# Side-chain recognition between a minibinder and an antibiotic biosynthesis monooxygenase

The target, an antibiotic biosynthesis monooxygenase from Gammaproteobacteria: MYVVANRVPVAAEWHDAFEERFRARAGQVDLQPGFVRMEILRPDSEDGVYIVLTHWQDKAAFENWVGSDDFKIAHQNPLPKEAFTGPGKLERHTAIIVSEKS

The starting design, a minibinder of 91 residues: SAAEEARVFSDVWDRVLDAYQQVVTGPTEARGLEKLLRDIEALIRDIERYLKRPDFSQDLKKKLRNIRDFLKRLRAYAKQQIREARVREAQ

Predicted structure:
């Protein structure tokens, strides 16, 4: 499983607007071939950052998403720069050990 | 070759994701944004060269055209951000 974490520092007054964009985005990424799930992680501390966490069957599925028309549509209307308190960071990982509750 | 195509696309998508994130969430000063604009323009030129390769697959070329279209919009957005930054800095 290929895991992508987009770490986004969002200003406090923009938290609701940021979350709403993901609620309004239903049907764009979650219909992509090889998409597994998306989680929007709200920080639990006042100086934490949001994480947009997506899970893909493999790296190729994610790469095909980036090269798709739907990726372009999903990223064409960013929040204004004032919504962010610093630069975001994209992290990519391969899940090599997975343990699930039976 | 499939290996060459994988390397090319990995380079391209890595650069487009970085450019997007920096333009949207990164520098607010004109100088920093102008560097990002040059990075975007270089990537568009690289993609244009790849699209001219007769030996690259149609699947790769379709993905590259989608990314190029996205980058052209990001370029326009970055240019707008630069104009706004120059106004602020002149005041």
């Amino acid at each position: 499983m290929y895991v992508v974490a987009n770490r986004v520092p969002v200003a406090a007054e923009w938290h609701d607007a940021f979350e709403e964009r993901f609620r309004a985005r239903a049907g764009q990424v979650d219909l992509q071939p090889g998409f597994v799930r998306m989680e929007i992680l709200r920080p639990d501390s006042e100086d934490g950052v949001y994480i947009v966490l997506t899970h893909w069957q493999d790296k190729a599925a994610f790469e095909n998403w980036v090269g798709s028309d739907d990726f372009k549509i999903a990223h064409q209307n960013p929040l204004p720069k004032e919504a962010f308190t610093g630069p975001g960071k994209l992290e990519r990982h391969t899940a090599i050990i997975v343990s699930e509750k039976s | 070759s499939a290996a060459e195509e994988a390397r090319v696309f990995s380079d391209v998508w890595d650069r487009v994701l970085d450019a997007y994130q920096q333009v949207v969430t990164g520098p607010t000063e004109a100088r920093g944004l102008e560097k990002l604009l040059r990075d975007i323009e270089a990537l568009i030129r690289d993609i244009e060269r790849y699209l001219k390769r007769p030996d690259f697959s149609q699947d790769l070329k379709k993905k590259l055209r989608n990314i190029r279209d996205f980058l052209k919009r990001l370029r326009a957005y970055a240019k707008q951000q630069i104009r706004e930054a120059r106004v602020r800095e002149a005041q």

The site on the target comprises a largely helical stretch from Phe62 to His75, loops bearing Gln76, Pro78, Phe84, Pro87 and Gly88, a short helical turn at Lys81, and a strand bearing Lys89, Leu90 and Arg92. The binder meets it with helix 1, the following loop and helix 3.

All structures and effects on binding here are computed estimates, not measurements. Each trial makes one substitution in the parent, the best design so far, and is judged against it.

(1) Glutamine in place of Val24, in binder helix 1, is flagged for a large fall in predicted affinity. Valine rests against the target's Pro78 and Phe84, whereas glutamine only grazes these and Lys81. Several other contacts shift too, but a polar amide is probably a poor match for these nonpolar rings.

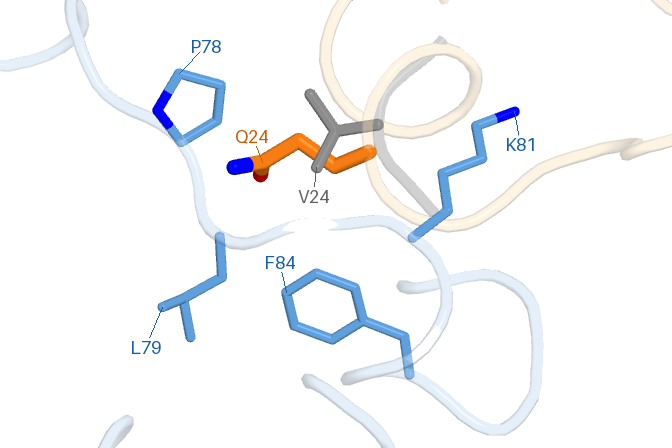
Glutamine (orange) in place of binder Val24 (gray), with target Pro78, Leu79, Lys81 and Phe84 (blue). Throughout, dashed lines are the polar contacts of just the one model drawn; only those that persist from model to model count as bonds in the text.

(2) With valine in place of Pro27, in the binder's loop, the modelled association is far weaker than the parent's. The proline backbone accepts a hydrogen bond from the target's Lys81. The variant cannot be placed reliably, so its contacts are unknown; proline's ring may hold the loop in a shape that suits the site.

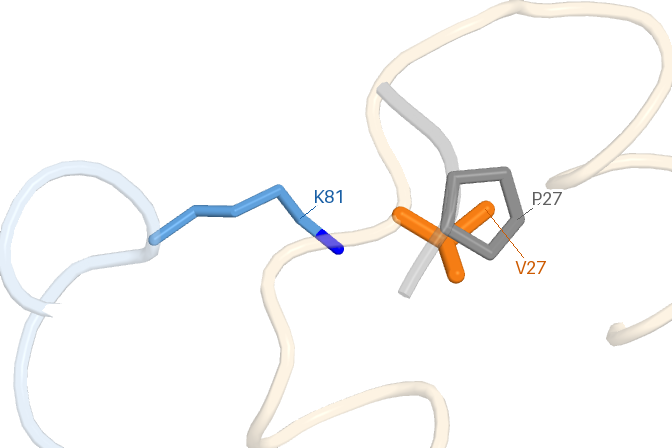
Valine in place of binder Pro27, overlaid on the parent's pose, with target Lys81.

(3) For lysine in place of Tyr20, in helix 1, the prediction in short is much worse binding. Tyrosine lies against the target's His75, while the variant has no dependable bound arrangement. A flexible, positively charged chain is plausibly a poor substitute for a neutral packing surface.

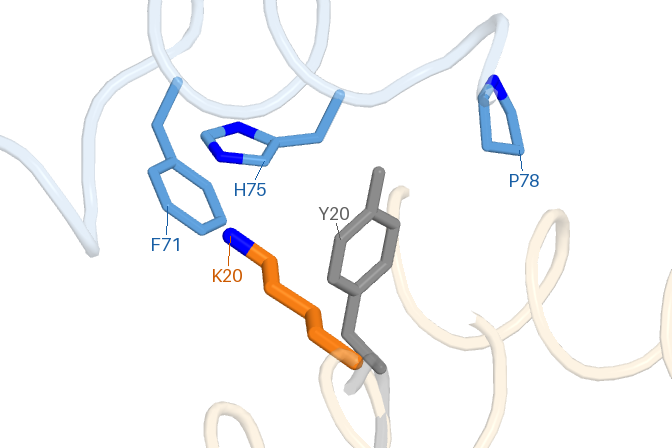
Lysine in place of binder Tyr20, overlaid on the parent's pose, with target Phe71, His75 and Pro78.

(4) Isoleucine in place of Arg73, in helix 3, is estimated to strengthen binding greatly. Arginine forms a hydrogen bond with the target's Gln76; isoleucine instead fits against both Gln76 and Lys72. The gain may come from covering the nonpolar stems of these side chains and removing a positive charge beside the lysine, though contacts also change elsewhere. This variant becomes the parent.

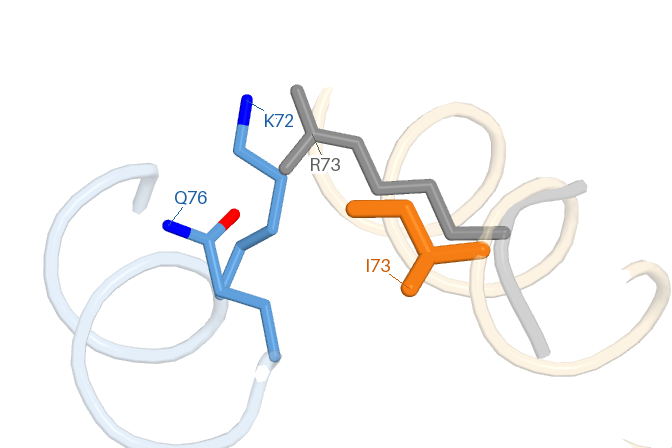
Isoleucine in place of binder Arg73, with target Lys72 and Gln76.

(5) As a result of glutamate in place of Gln21, in helix 1, predicted affinity decreases. Glutamine hydrogen-bonds to the target's Asn6 and the backbone of Gly88. Glutamate still touches Gly88 but exchanges those bonds for one to the backbone of Lys89. Its carboxylate cannot donate a hydrogen bond and is costly to remove from water, either of which could account for the decline.

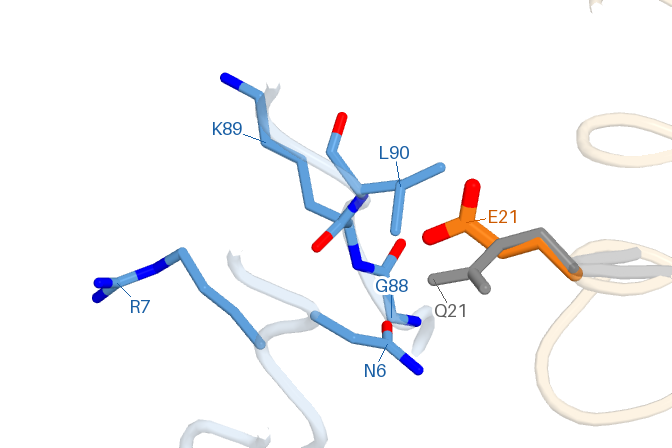
Glutamate in place of binder Gln21, with target Asn6, Gly88, Lys89 and Leu90.

(6) Computed affinity with methionine in place of Tyr20 stays near that of the parent. Methionine keeps the contact with the target's His75 and also reaches Phe71. Taken with the lysine result, this suggests that the position needs an uncharged packing surface, which need not be aromatic. The parent keeps tyrosine.

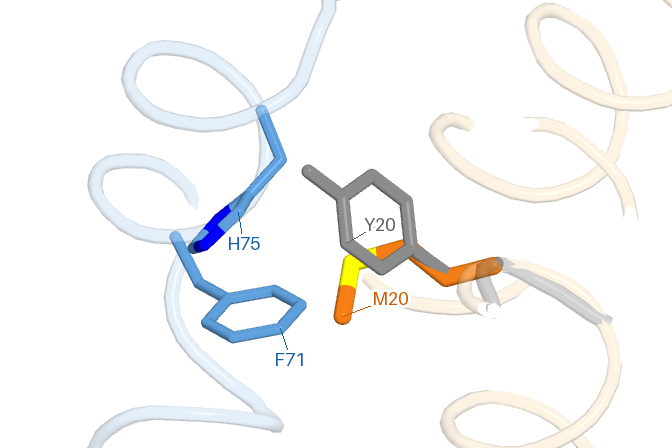
Methionine in place of binder Tyr20, with target Phe71 and His75.

(7) Alanine in place of Val16, in helix 1, registers a steep drop in predicted affinity. Valine only brushes the target's Val66, and alanine makes no lasting contact. Nearby, binder Leu17 loses target Val66, and binder Trp13 loses target Lys59 and Arg92. Valine may therefore act indirectly, by helping to seat its helix.

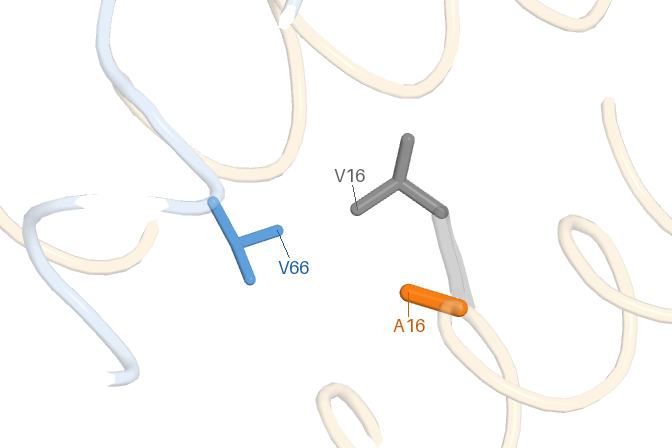
Alanine in place of binder Val16, with target Val66.

(8) In the variant with phenylalanine in place of Gln21, modelled binding is weaker than in the parent. The ring lies across the target's Asn6, Gly88, Lys89 and Leu90, but glutamine's hydrogen bonds are gone, and binder Leu17 parts from target Leu90. Both replacements at position 21 give up the same bonds, which suggests that added contact does not repay their loss.

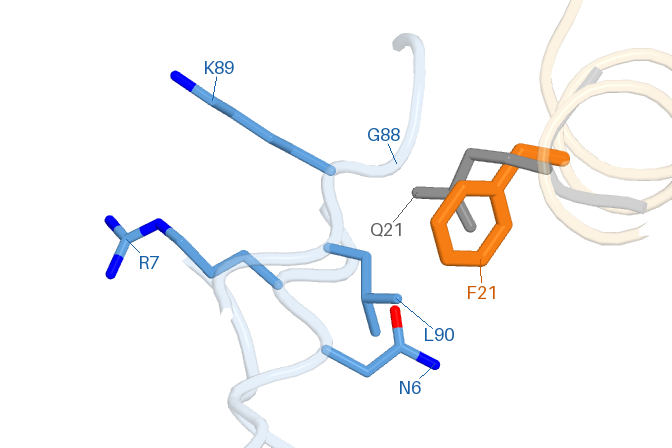
Phenylalanine in place of binder Gln21, with target Asn6, Gly88, Lys89 and Leu90.

(9) The verdict on methionine in place of Val16 is much poorer expected binding. The longer chain makes fuller contact with the target's Val66, yet binder Trp13 and Leu17 lose the same partners as with alanine. Since a smaller and a larger residue disturb the interface alike, valine's particular size and branched shape seem to matter.

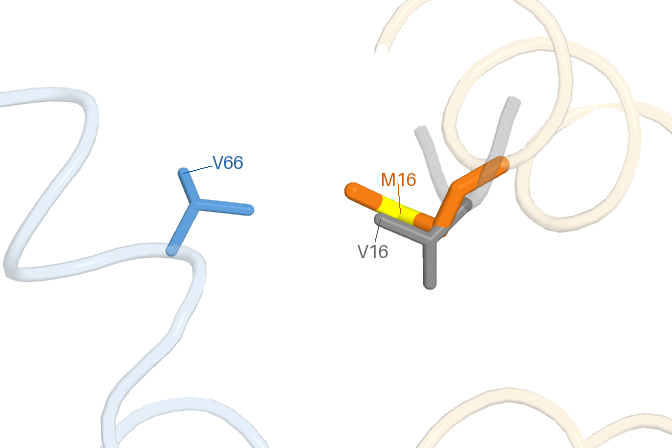
Methionine in place of binder Val16, with target Val66.

(10) Methionine in place of Phe9, in helix 1, is estimated to improve binding. Both side chains lean on the target's Glu63, so the direct contact does not explain the gain. Binder Trp13 acquires a hydrogen bond to the backbone of that glutamate while leaving target Lys59, Phe62 and Arg92, and binder Lys63 settles against target Asn64. The flexible methionine may permit this adjustment. The variant, which retains Ile73, becomes the parent.

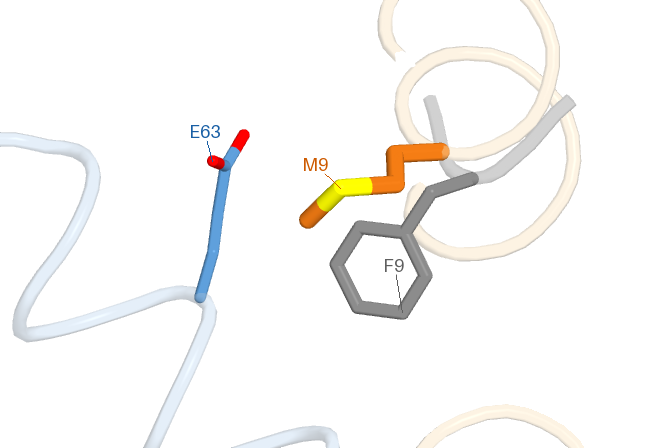
Methionine in place of binder Phe9, with target Glu63.

(11) With methionine in place of Tyr77, in helix 3, predicted affinity holds. Tyrosine touches the target's Pro78 and hydrogen-bonds to the backbone of Gln76; methionine rests on both without the bond. That bond appears dispensable, and the parent is unchanged.

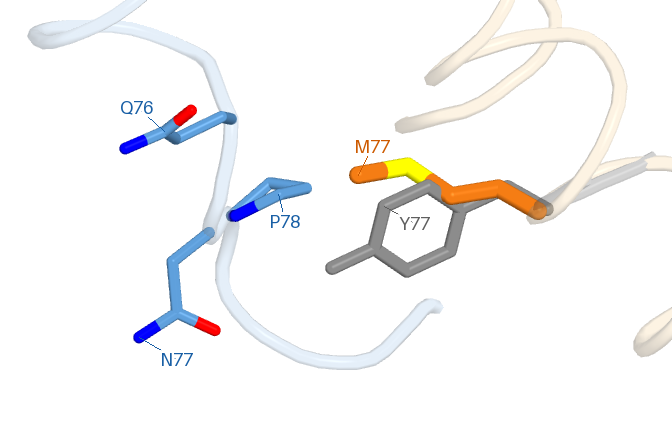
Methionine in place of binder Tyr77, with target Gln76, Asn77 and Pro78.

(12) Relative to the parent, modelled affinity with leucine in place of Val24 is maintained. Leucine keeps the contact with the target's Phe84 and gives up Pro78. Unlike glutamine it is nonpolar, which may be why it is tolerated. Valine stays.

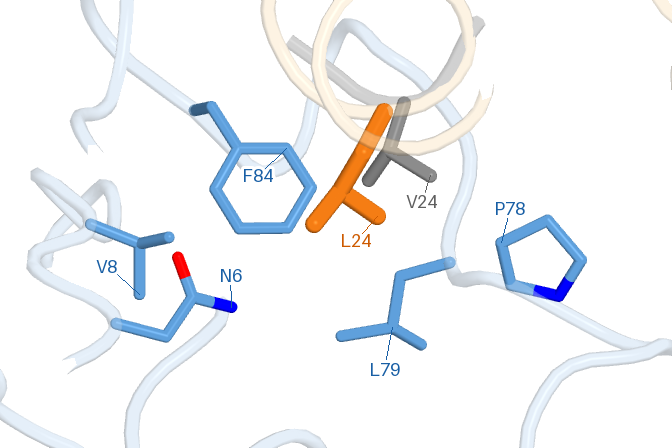
Leucine in place of binder Val24, with target Pro78, Leu79 and Phe84.

(13) Tyrosine in place of the binder's Asp69, in helix 3, is marked by a large predicted loss of affinity. Aspartate is only in glancing contact with the target's Lys72 in this parent, although the pair form a salt bridge in the starting design. Tyrosine lies against the lysine but offers no opposite charge. Lost attraction may contribute, as may changes in helix 1, where Met9 leaves target Glu63 and Leu17 leaves target Phe62.

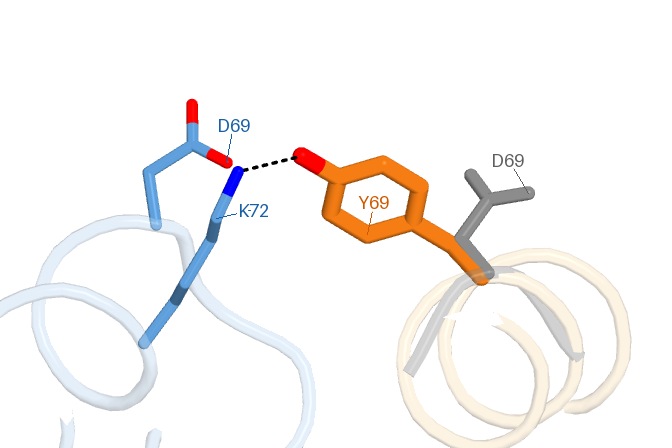
Tyrosine in place of binder Asp69, with the parent overlaid on the variant's pose, beside the target's own Asp69 and Lys72.

(14) With alanine in place of Leu17, in helix 1, the computed association is far weaker. Leucine spans the target's Phe62, Val66 and Leu90, a hydrophobic patch shared between helix and strand. Alanine scarcely reaches Leu90 and presumably leaves the patch unfilled. Binder Gln21 also loses its bond to target Gly88.

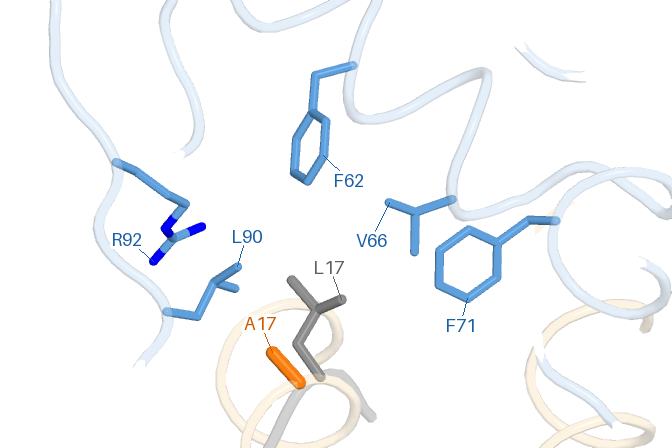
Alanine in place of binder Leu17, with target Phe62, Val66, Phe71 and Leu90.

(15) For isoleucine in place of Tyr77, the prediction is essentially no change. Isoleucine keeps the contact with the target's Pro78 and forgoes the bond to the Gln76 backbone. As with methionine, nonpolar contact with the proline seems sufficient. Tyrosine is retained.

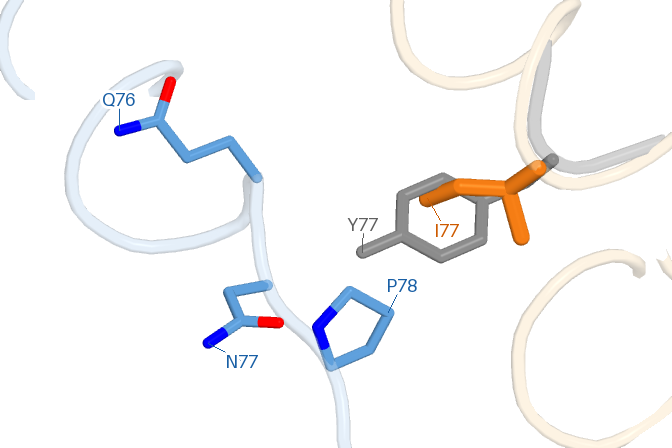
Isoleucine in place of binder Tyr77, with target Gln76, Asn77 and Pro78.

(16) Valine in place of Thr25, in helix 1, is estimated to diminish binding sharply. The two are nearly the same shape, and both touch the target's Phe84 and Pro87, but only threonine has a hydroxyl to bond with the backbone of Gly88. Losing that bond is the simplest explanation, although contacts around binder Met9 and Trp13 also rearrange.

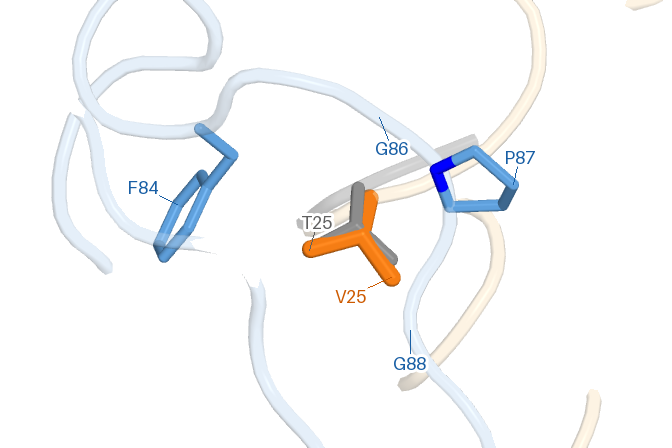
Valine in place of binder Thr25, with target Phe84, Gly86, Pro87 and Gly88.

(17) With alanine in place of Val24, expected affinity holds steady. Alanine only skims the target's Pro78, Lys81 and Phe84, much as glutamine does in trial 1. Although the parents differ, this points to polarity more than lost packing as glutamine's drawback. The parent stands.

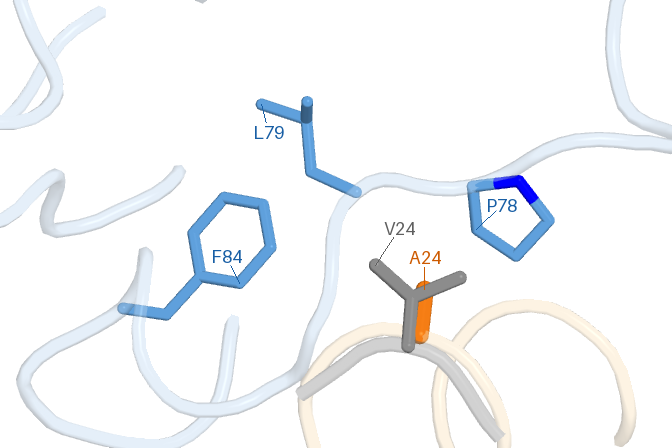
Alanine in place of binder Val24, with target Pro78, Leu79 and Phe84.

The best design carries methionine in place of Phe9 and isoleucine in place of Arg73. It is predicted to bind far better than the starting design, and its interface is modelled with confidence.

Its sequence: SAAEEARVMSDVWDRVLDAYQQVVTGPTEARGLEKLLRDIEALIRDIERYLKRPDFSQDLKKKLRNIRDFLKILRAYAKQQIREARVREAQ

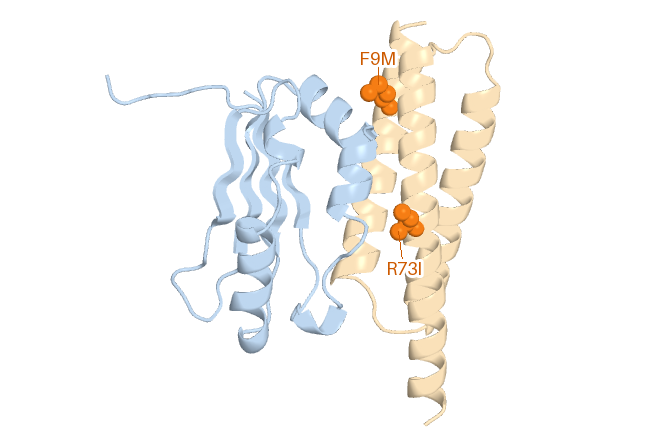
The final complex, with the target pale blue, the binder pale orange, and binder Met9 and Ile73 as orange spheres.

Against this target, the predictions favor nonpolar packing combined with well-placed hydrogen bonds. On binder helix 1, that means leucine at 17 for the target's Phe62, Val66 and Leu90, tyrosine or methionine at 20 for its His75, and glutamine at 21 and threonine at 25 for its Gly88 backbone. Methionine is preferred to phenylalanine at 9, while valine at 16 and proline at loop position 27 appear to support the binder's shape. On helix 3, the predictions favor isoleucine at 73 and aspartate at 69, both near the target's Lys72. Binder positions 24 and 77 accept several nonpolar side chains.

The predictions disfavor a polar amide at binder position 24, positive charge at 20 or 73, a shortened side chain at 17, resizing at 16, and removal of the hydrogen-bond donors at 21 and 25. Added contact alone is a poor guide: larger residues at 16, 21 and 69 all touch more of the target, and all are predicted to bind less well.